# Mutating a nanobody against a DUF4286 domain-containing protein

The target, a bacterial DUF4286 domain-containing protein: MATVLFMVKASIPKEKEEAFNRWYDEVHVPMFLQFNGAVSARRYKAILGEDKYQYLAMYELKDEATFQKLMDSDHFKALKADYDAKFGSVSERARVAYVQVFP

The starting nanobody (VHH): QLQLVETGGGLVKPGGSLRLSCVVSGFTVSSLVMAWVRQAPGKELEWVSSILSEVGWTYYEDSVKGRFTISTDNAKNTLYLQMSSLKPEDTAVYYCARLAAEPRGMGYWGQGTQVTVSS

The predicted pose of the binder on its target:
Amino acid sequence: MATVLFMVKASIPKEKEEAFNRWYDEVHVPMFLQFNGAVSARRYKAILGEDKYQYLAMYELKDEATFQKLMDSDHFKALKADYDAKFGSVSERARVAYVQVFP
Amino acid sequence: QLQLVETGGGLVKPGGSLRLSCVVSGFTVSSLVMAWVRQAPGKELEWVSSILSEVGWTYYEDSVKGRFTISTDNAKNTLYLQMSSLKPEDTAVYYCARLAAEPRGMGYWGQGTQVTVSS
Repeated sequence: MATVLFMVKASIPKEKEEAFNRWYDEVHVPMFLQFNGAVSARRYKAILGEDKYQYLAMYELKDEATFQKLMDSDHFKALKADYDAKFGSVSERARVAYVQVFP
Repeated sequence: QLQLVETGGGLVKPGGSLRLSCVVSGFTVSSLVMAWVRQAPGKELEWVSSILSEVGWTYYEDSVKGRFTISTDNAKNTLYLQMSSLKPEDTAVYYCARLAAEPRGMGYWGQGTQVTVSS
């Protein structure tokens, strides 16, 4: 069954970076992974090219129906609200999602 | 030193109620994702409920919605599970946990408390 890759790119000022990464790894990702149908999460730091966003959170959902449920959920609203309360004034995000076409 | 200590288990008849408590030391319960998980004999661990108290987020597994309530007392650094309308299938060891980054993974957990629902 085709999975969905939900990607969230984020910027963060250098002075906030350590606290942002600790919170992301210890609170935000664990909260995300409680959503039924979340398969995995990985975080990456940019290493090449000009990119406004230094960090990428890469979430895999089991299928497109699950991704749509997430987008409409109170779970996702709470994830966004927590992020905004803690880092919204200093961090910008870009969200994209892709459905698996291969294999 | 991280420590999670569960209490409040016991024997109860179907339809009854229990309140589980988990006293936590070494970290603050309100700022992390905390959970109750359970394991019935011969079964895999099952996530029951989770909370991120400082933002008011809660999660309940479908079979317990409307019957169980997760909460915290942040002044006492304590996590609770209020259980009502208990059924024999709720019989399990219940663990208090701080969740890890893995799906359905526990980072730190206590020794557990036995809940037995039987006539």

The site was mostly helical. The binder's Val33, Leu52 and Trp57 covered a patch formed by target Val27, Met31, His75 and Ala78, while its Trp47, Ser50, Trp57 and Leu99 surrounded target Gln34. Numbering runs sequentially along each chain, without an antibody scheme.

All structures and effects were computed rather than measured, with each effect drawn from a comparison of predicted interfaces.

## Glu54 to Gln and Pro103 to Phe

With these mutations, predicted binding weakened relative to the start. Glu54 in CDR2 had formed a salt bridge with target Lys86, close to the like-charged Asp82, and Pro103 in CDR3 had grazed target Leu33. The variant had no reliable pose, and the pairing obscured each mutation's share.

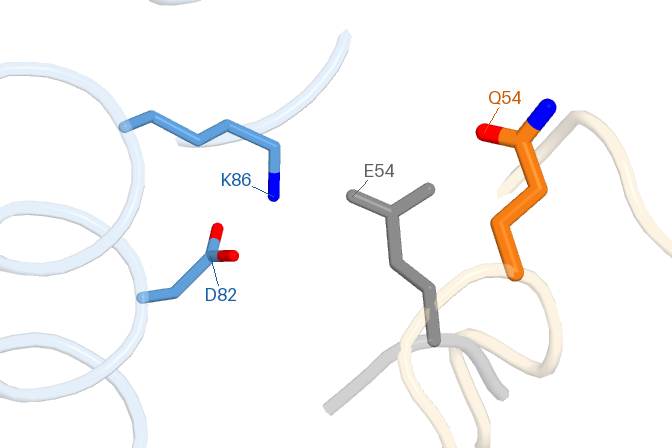
Glu54 to Gln, with the old side chain gray, the new one orange, and target Asp82 and Lys86 blue. Here and below, any dashes link polar atoms that lie close in one sampled model; the text follows the consensus of the predictions, so the two can differ.

## Ser50 to Tyr and Pro103 to Thr

This pair left the modelled hold looser than the running best's. Ser50 in CDR2 had hydrogen-bonded to target Gln34. A bulky ring may have fitted poorly there, but the pose was uncertain and Pro103 had changed too.

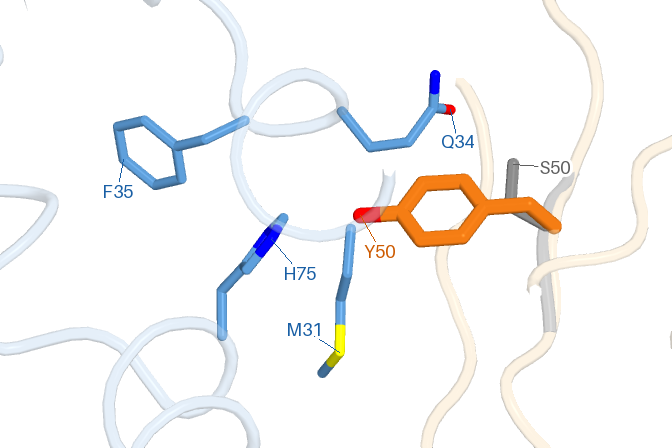
Ser50 to Tyr, overlaid on the earlier pose, with target Met31, Gln34, Phe35 and His75.

## Pro103 to Thr

Alone, Pro103 to Thr was predicted to make a poorer binder, with no dependable placement. Proline had only brushed target Leu33, so its value may have lain in stiffening CDR3.

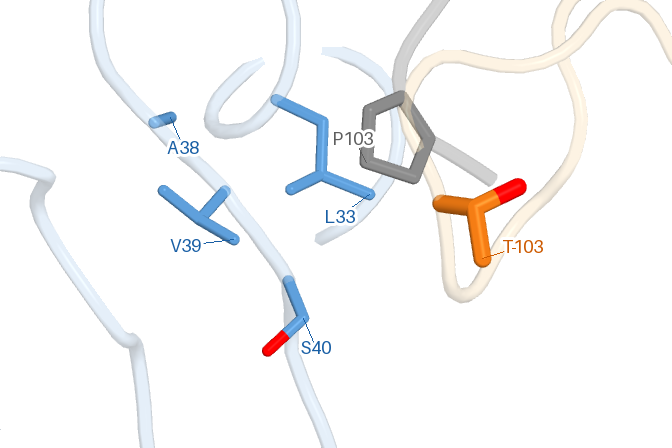
Pro103 to Thr, with target Leu33, Ala38, Val39 and Ser40.

## Arg98 to Leu and Ala100 to Ser

With these CDR3 mutations, computed binding weakened. Arg98 had made no lasting target contact, and Ala100 had just reached target Pro30. Such sparse contacts did not explain why the variant lacked a settled pose.

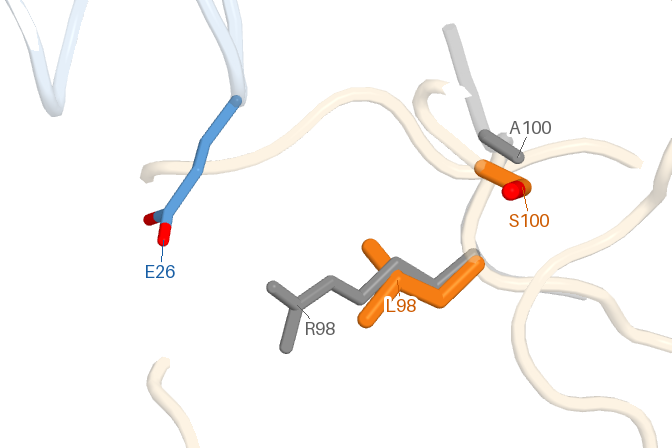
Arg98 to Leu and Ala100 to Ser, overlaid on the earlier pose, with target Glu26.

## Trp57 to Tyr

Trp57 to Tyr loosened the predicted hold and left the pose in doubt. This CDR2 tryptophan had spanned target Met31, Gln34, His75 and Ala78, a surface probably too broad for tyrosine's single ring.

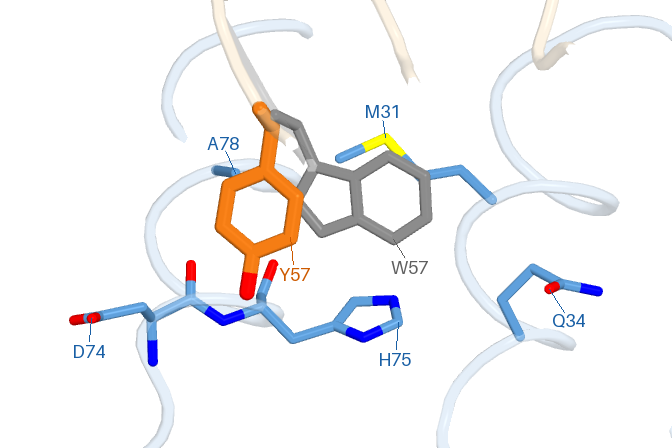
Trp57 to Tyr, overlaid on the earlier pose, with target Met31, Gln34, Asp74, His75 and Ala78.

## Arg98 to Lys

Against the running best, Arg98 to Lys was predicted to leave binding about unchanged. Both side chains are positive, and neither engaged the target consistently. Arginine stayed.

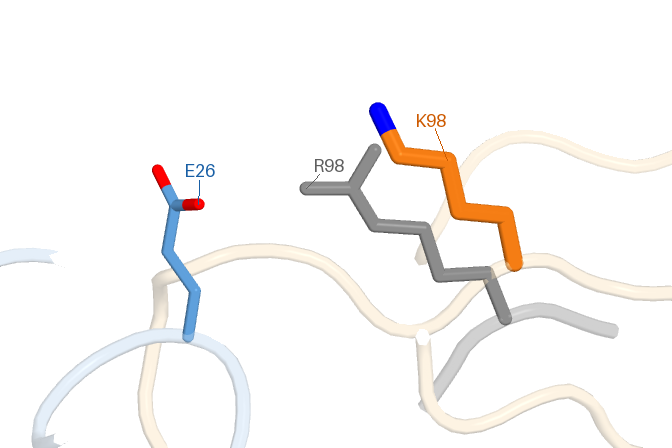
Arg98 to Lys, with target Glu26.

## Glu54 to Asp and Glu102 to Thr

With this pair, predicted binding held steady. The shorter Asp54 lost both the bridge to target Lys86 and the close approach to Asp82, changes that may have cancelled. Thr102 in CDR3 skimmed target Leu33 as glutamate had, and binder Tyr59 gained contact with target His75. Neither mutation was kept.

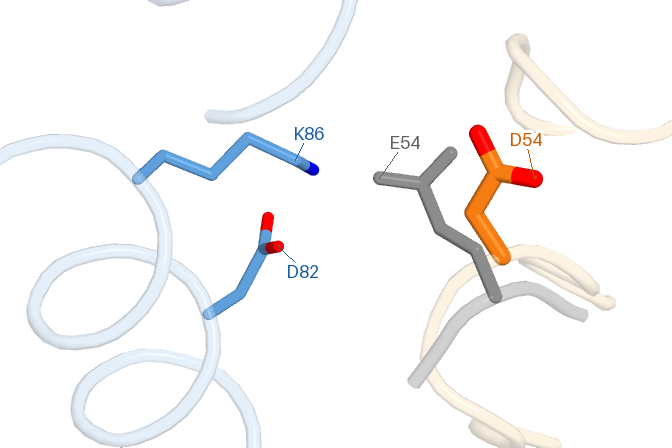
Glu54 to Asp, with target Asp82 and Lys86.

## Arg104 to Ile

Arg104 to Ile left the computed hold looser, with no trustworthy pose. This CDR3 arginine had made only a glancing contact with target Asn36, too little to explain the loss.

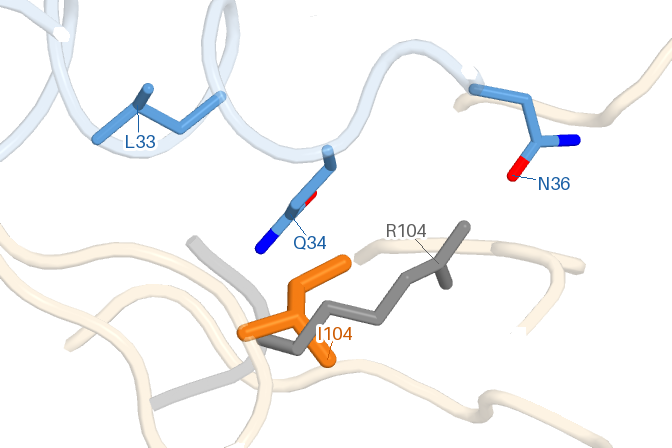
Arg104 to Ile, with target Leu33, Gln34 and Asn36.

## Glu54 to Gln

By itself, Glu54 to Gln was predicted to give a poorer binder, and its placement was uncertain. Glutamine has glutamate's length but cannot form the salt bridge to target Lys86. Since the Asp54 variant had held steady without that bridge, negative charge may have mattered more than the exact contact.

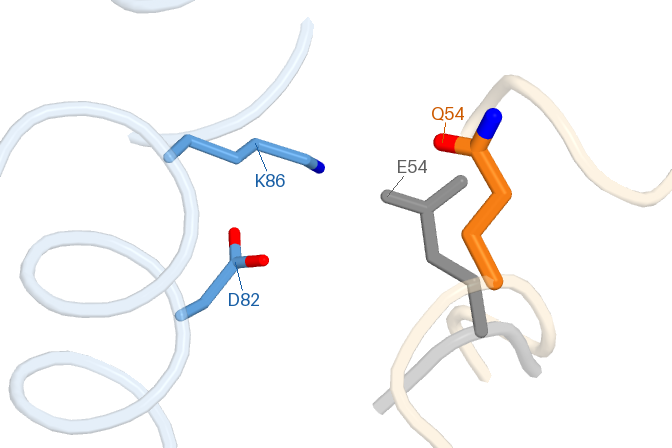
Glu54 to Gln, with target Asp82 and Lys86.

## Leu99 to Ala

With Leu99 to Ala, predicted binding improved, and this variant replaced the start as the running best. The CDR3 leucine had rested against target Gln34, whereas alanine only grazed Gln34 and Pro30. Binder Val33 now reached target Gln34, and binder Tyr59 met target Phe35 and His75. Removing bulk apparently let the neighbours settle closer.

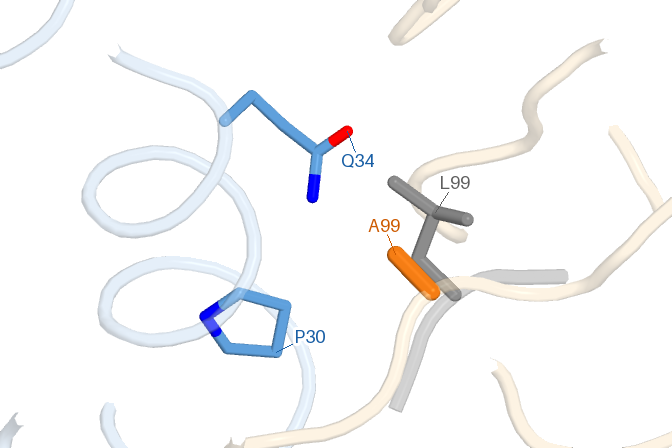
Leu99 to Ala, with target Pro30 and Gln34.

## Leu32 to Asp and Val33 to Met

These CDR1 mutations left the modelled hold far looser, with no reliable pose. Leu32 had brushed target Glu26 and Val27, while Val33 had nestled against target Pro30, Met31 and Gln34. Aspartate may have repelled Glu26, methionine may have crowded the helix, or both.

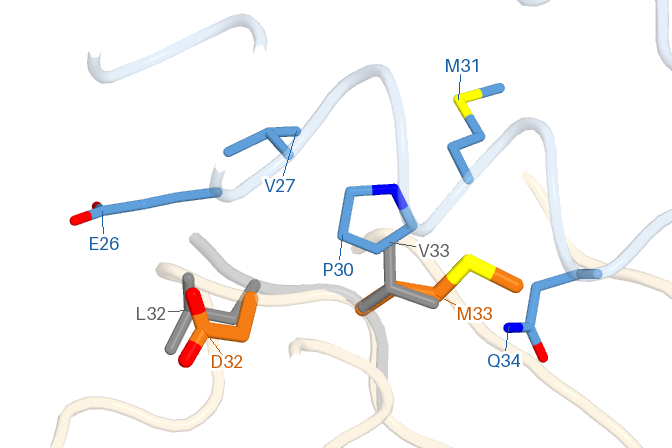
Leu32 to Asp and Val33 to Met, overlaid on the earlier pose, with target Glu26, Val27, Pro30, Met31 and Gln34.

## Ala100 to Arg

Ala100 to Arg was predicted to leave the binder much as it was, and was not kept. Despite its length, arginine touched target Pro30 and Leu33 as lightly as alanine had, although binder Ala101 gained packing against Pro30.

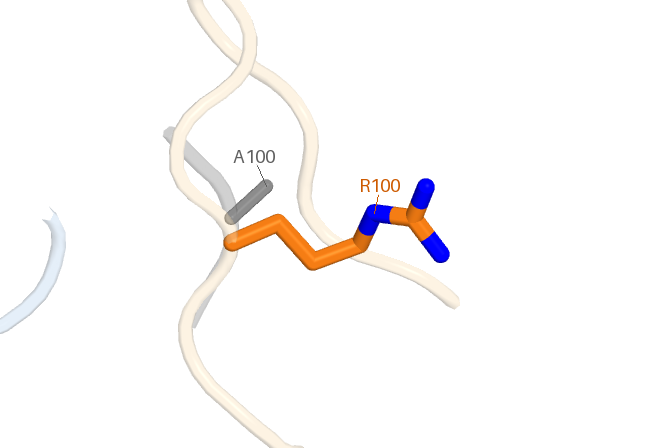
Ala100 to Arg, with no target residue near enough to draw.

## Ser50 to Asn

With Ser50 to Asn, computed binding weakened sharply and the pose became uncertain. Serine had lain against target Gln34 and hydrogen-bonded to it. Asparagine is also polar, but its amide perhaps had unsuitable geometry for that bond.

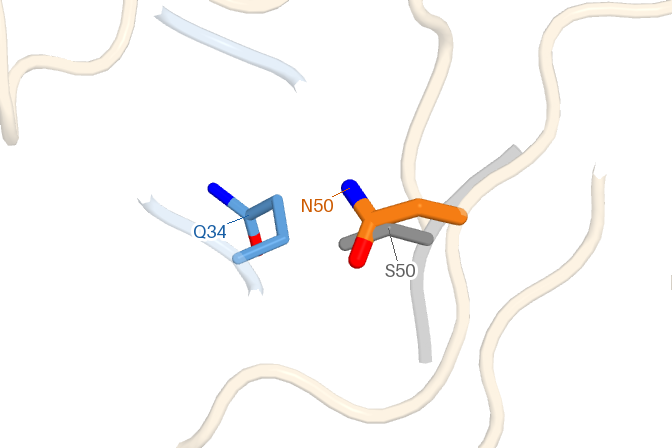
Ser50 to Asn, with target Gln34.

## Leu32 to Tyr

Leu32 to Tyr tightened the predicted hold and joined Ala99 in the running best. Where leucine had scarcely reached target Glu26 and Val27, tyrosine lay against Glu26. Its longer, polar-tipped side chain plausibly suited this acidic spot.

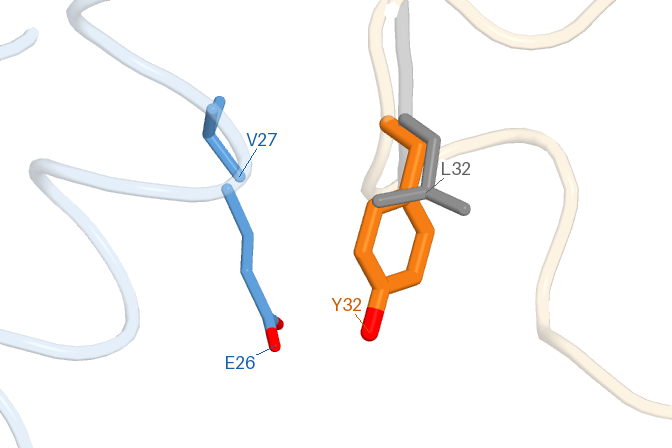
Leu32 to Tyr, with target Glu26 and Val27.

## Ser50 to Leu and Tyr59 to Asp

Together, these CDR2 mutations were predicted to make a better binder, and both were carried forward. Leu50 stayed against target Gln34 without serine's hydrogen bond. Tyr59 had by then contacted target Gln34, Phe35 and His75 and bonded to the Asn36 backbone, whereas Asp59 merely grazed His75.

Elsewhere, binder Leu52 gained packing with target Met31, and target Gln34 exchanged binder Val33 and Trp57 for Ala99. This repacking may have outweighed the lost bonds, but neither mutation could be credited from this variant alone.

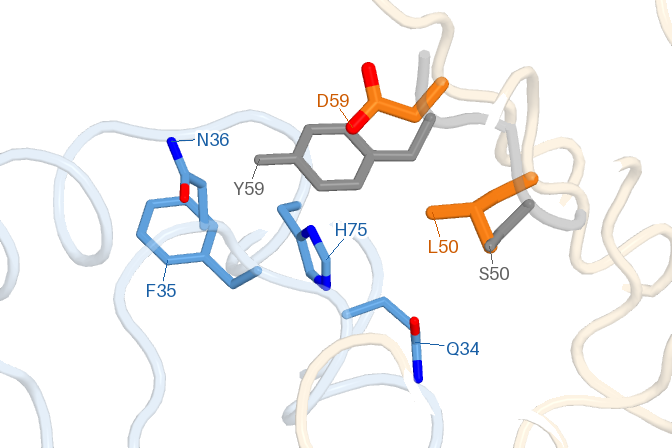
Ser50 to Leu and Tyr59 to Asp, with target Gln34, Phe35, Asn36 and His75.

## Ala99 to Met and Ala101 to Phe

With these CDR3 mutations, predicted binding fell steeply, and no convincing pose emerged. Ala99 had sat against target Gln34, and Ala101 had skimmed target Asp25, Val29, Pro30 and Leu33. One or both larger side chains probably lacked room along this helix.

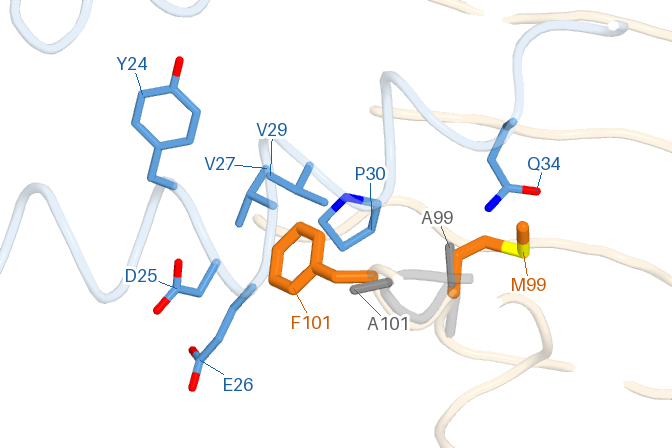
Ala99 to Met and Ala101 to Phe, overlaid on the earlier pose, with target residues including Asp25, Val29, Pro30 and Gln34.

## Asp59 to Tyr

Restoring tyrosine left the computed hold looser, so aspartate was preferred alongside Leu50. Asp59 had lightly touched target His75, but Tyr59 found no stable contact. Binder Arg104 lost its packing against target Gln34 and its bonds to the Leu33 and Gln34 backbone, while the backbone of binder Glu102 and Arg104 bonded to Gln34 instead. Position 59 may therefore have acted indirectly, through the seating of CDR3.

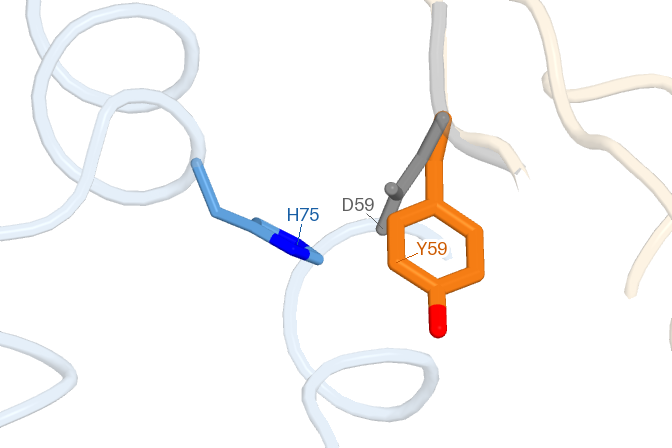
Asp59 to Tyr, with target His75.

## Ala100 to Gly

Against the running best, Ala100 to Gly was predicted to give a far poorer binder, without a dependable pose. Alanine's faint contacts with target Pro30 and Gln34 did not explain this. Since arginine had been tolerated, glycine's backbone flexibility was a plausible cause.

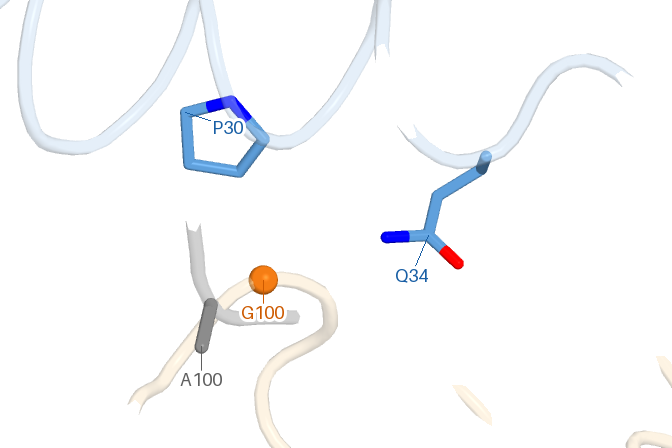
Ala100 to Gly, overlaid on the earlier pose, with target Pro30 and Gln34.

## The design with Leu32 to Tyr, Ser50 to Leu, Tyr59 to Asp and Leu99 to Ala

The best design overall: QLQLVETGGGLVKPGGSLRLSCVVSGFTVSSYVMAWVRQAPGKELEWVSLILSEVGWTDYEDSVKGRFTISTDNAKNTLYLQMSSLKPEDTAVYYCARAAAEPRGMGYWGQGTQVTVSS

It was predicted to bind far better than the start, and its interface was modelled with confidence.

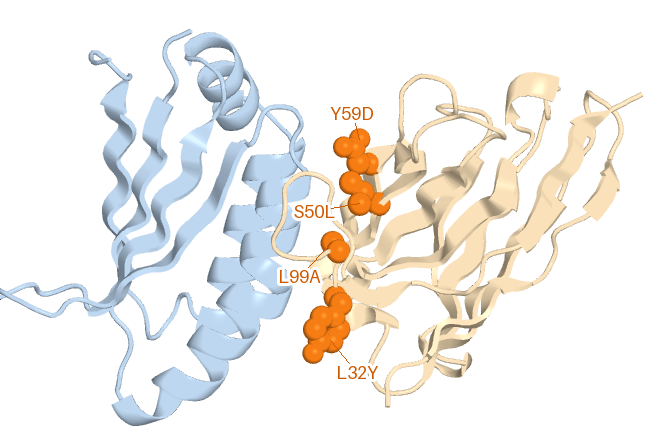
The final complex, with the target pale blue, the binder pale orange, and side chains that differ from the start as orange spheres.

## What this target wants from a binder

The predictions favored hydrophobic cover for target Met31 from binder Val33, Leu52 and Trp57, with tryptophan's broad ring extending to target His75 and Ala78. Around target Gln34, they favored a small Ala99 and Leu50 paired with Asp59.

Beyond this core, binder Tyr32 lay against target Glu26 and Val27 and hydrogen-bonded to Glu26, while an acidic residue at 54 suited target Lys86. Binder Pro103 fitted against target Leu33, Ala38 and Val39, and binder Arg104 bonded to the target backbone at Leu33 and Gln34.

In the binder, the predictions argued against Asn50, Gln54, Tyr57, Gly100, Thr103 and Ile104. They also strongly disfavored Asp32 with Met33, and added bulk at 99 and 101, although these were tested only as pairs.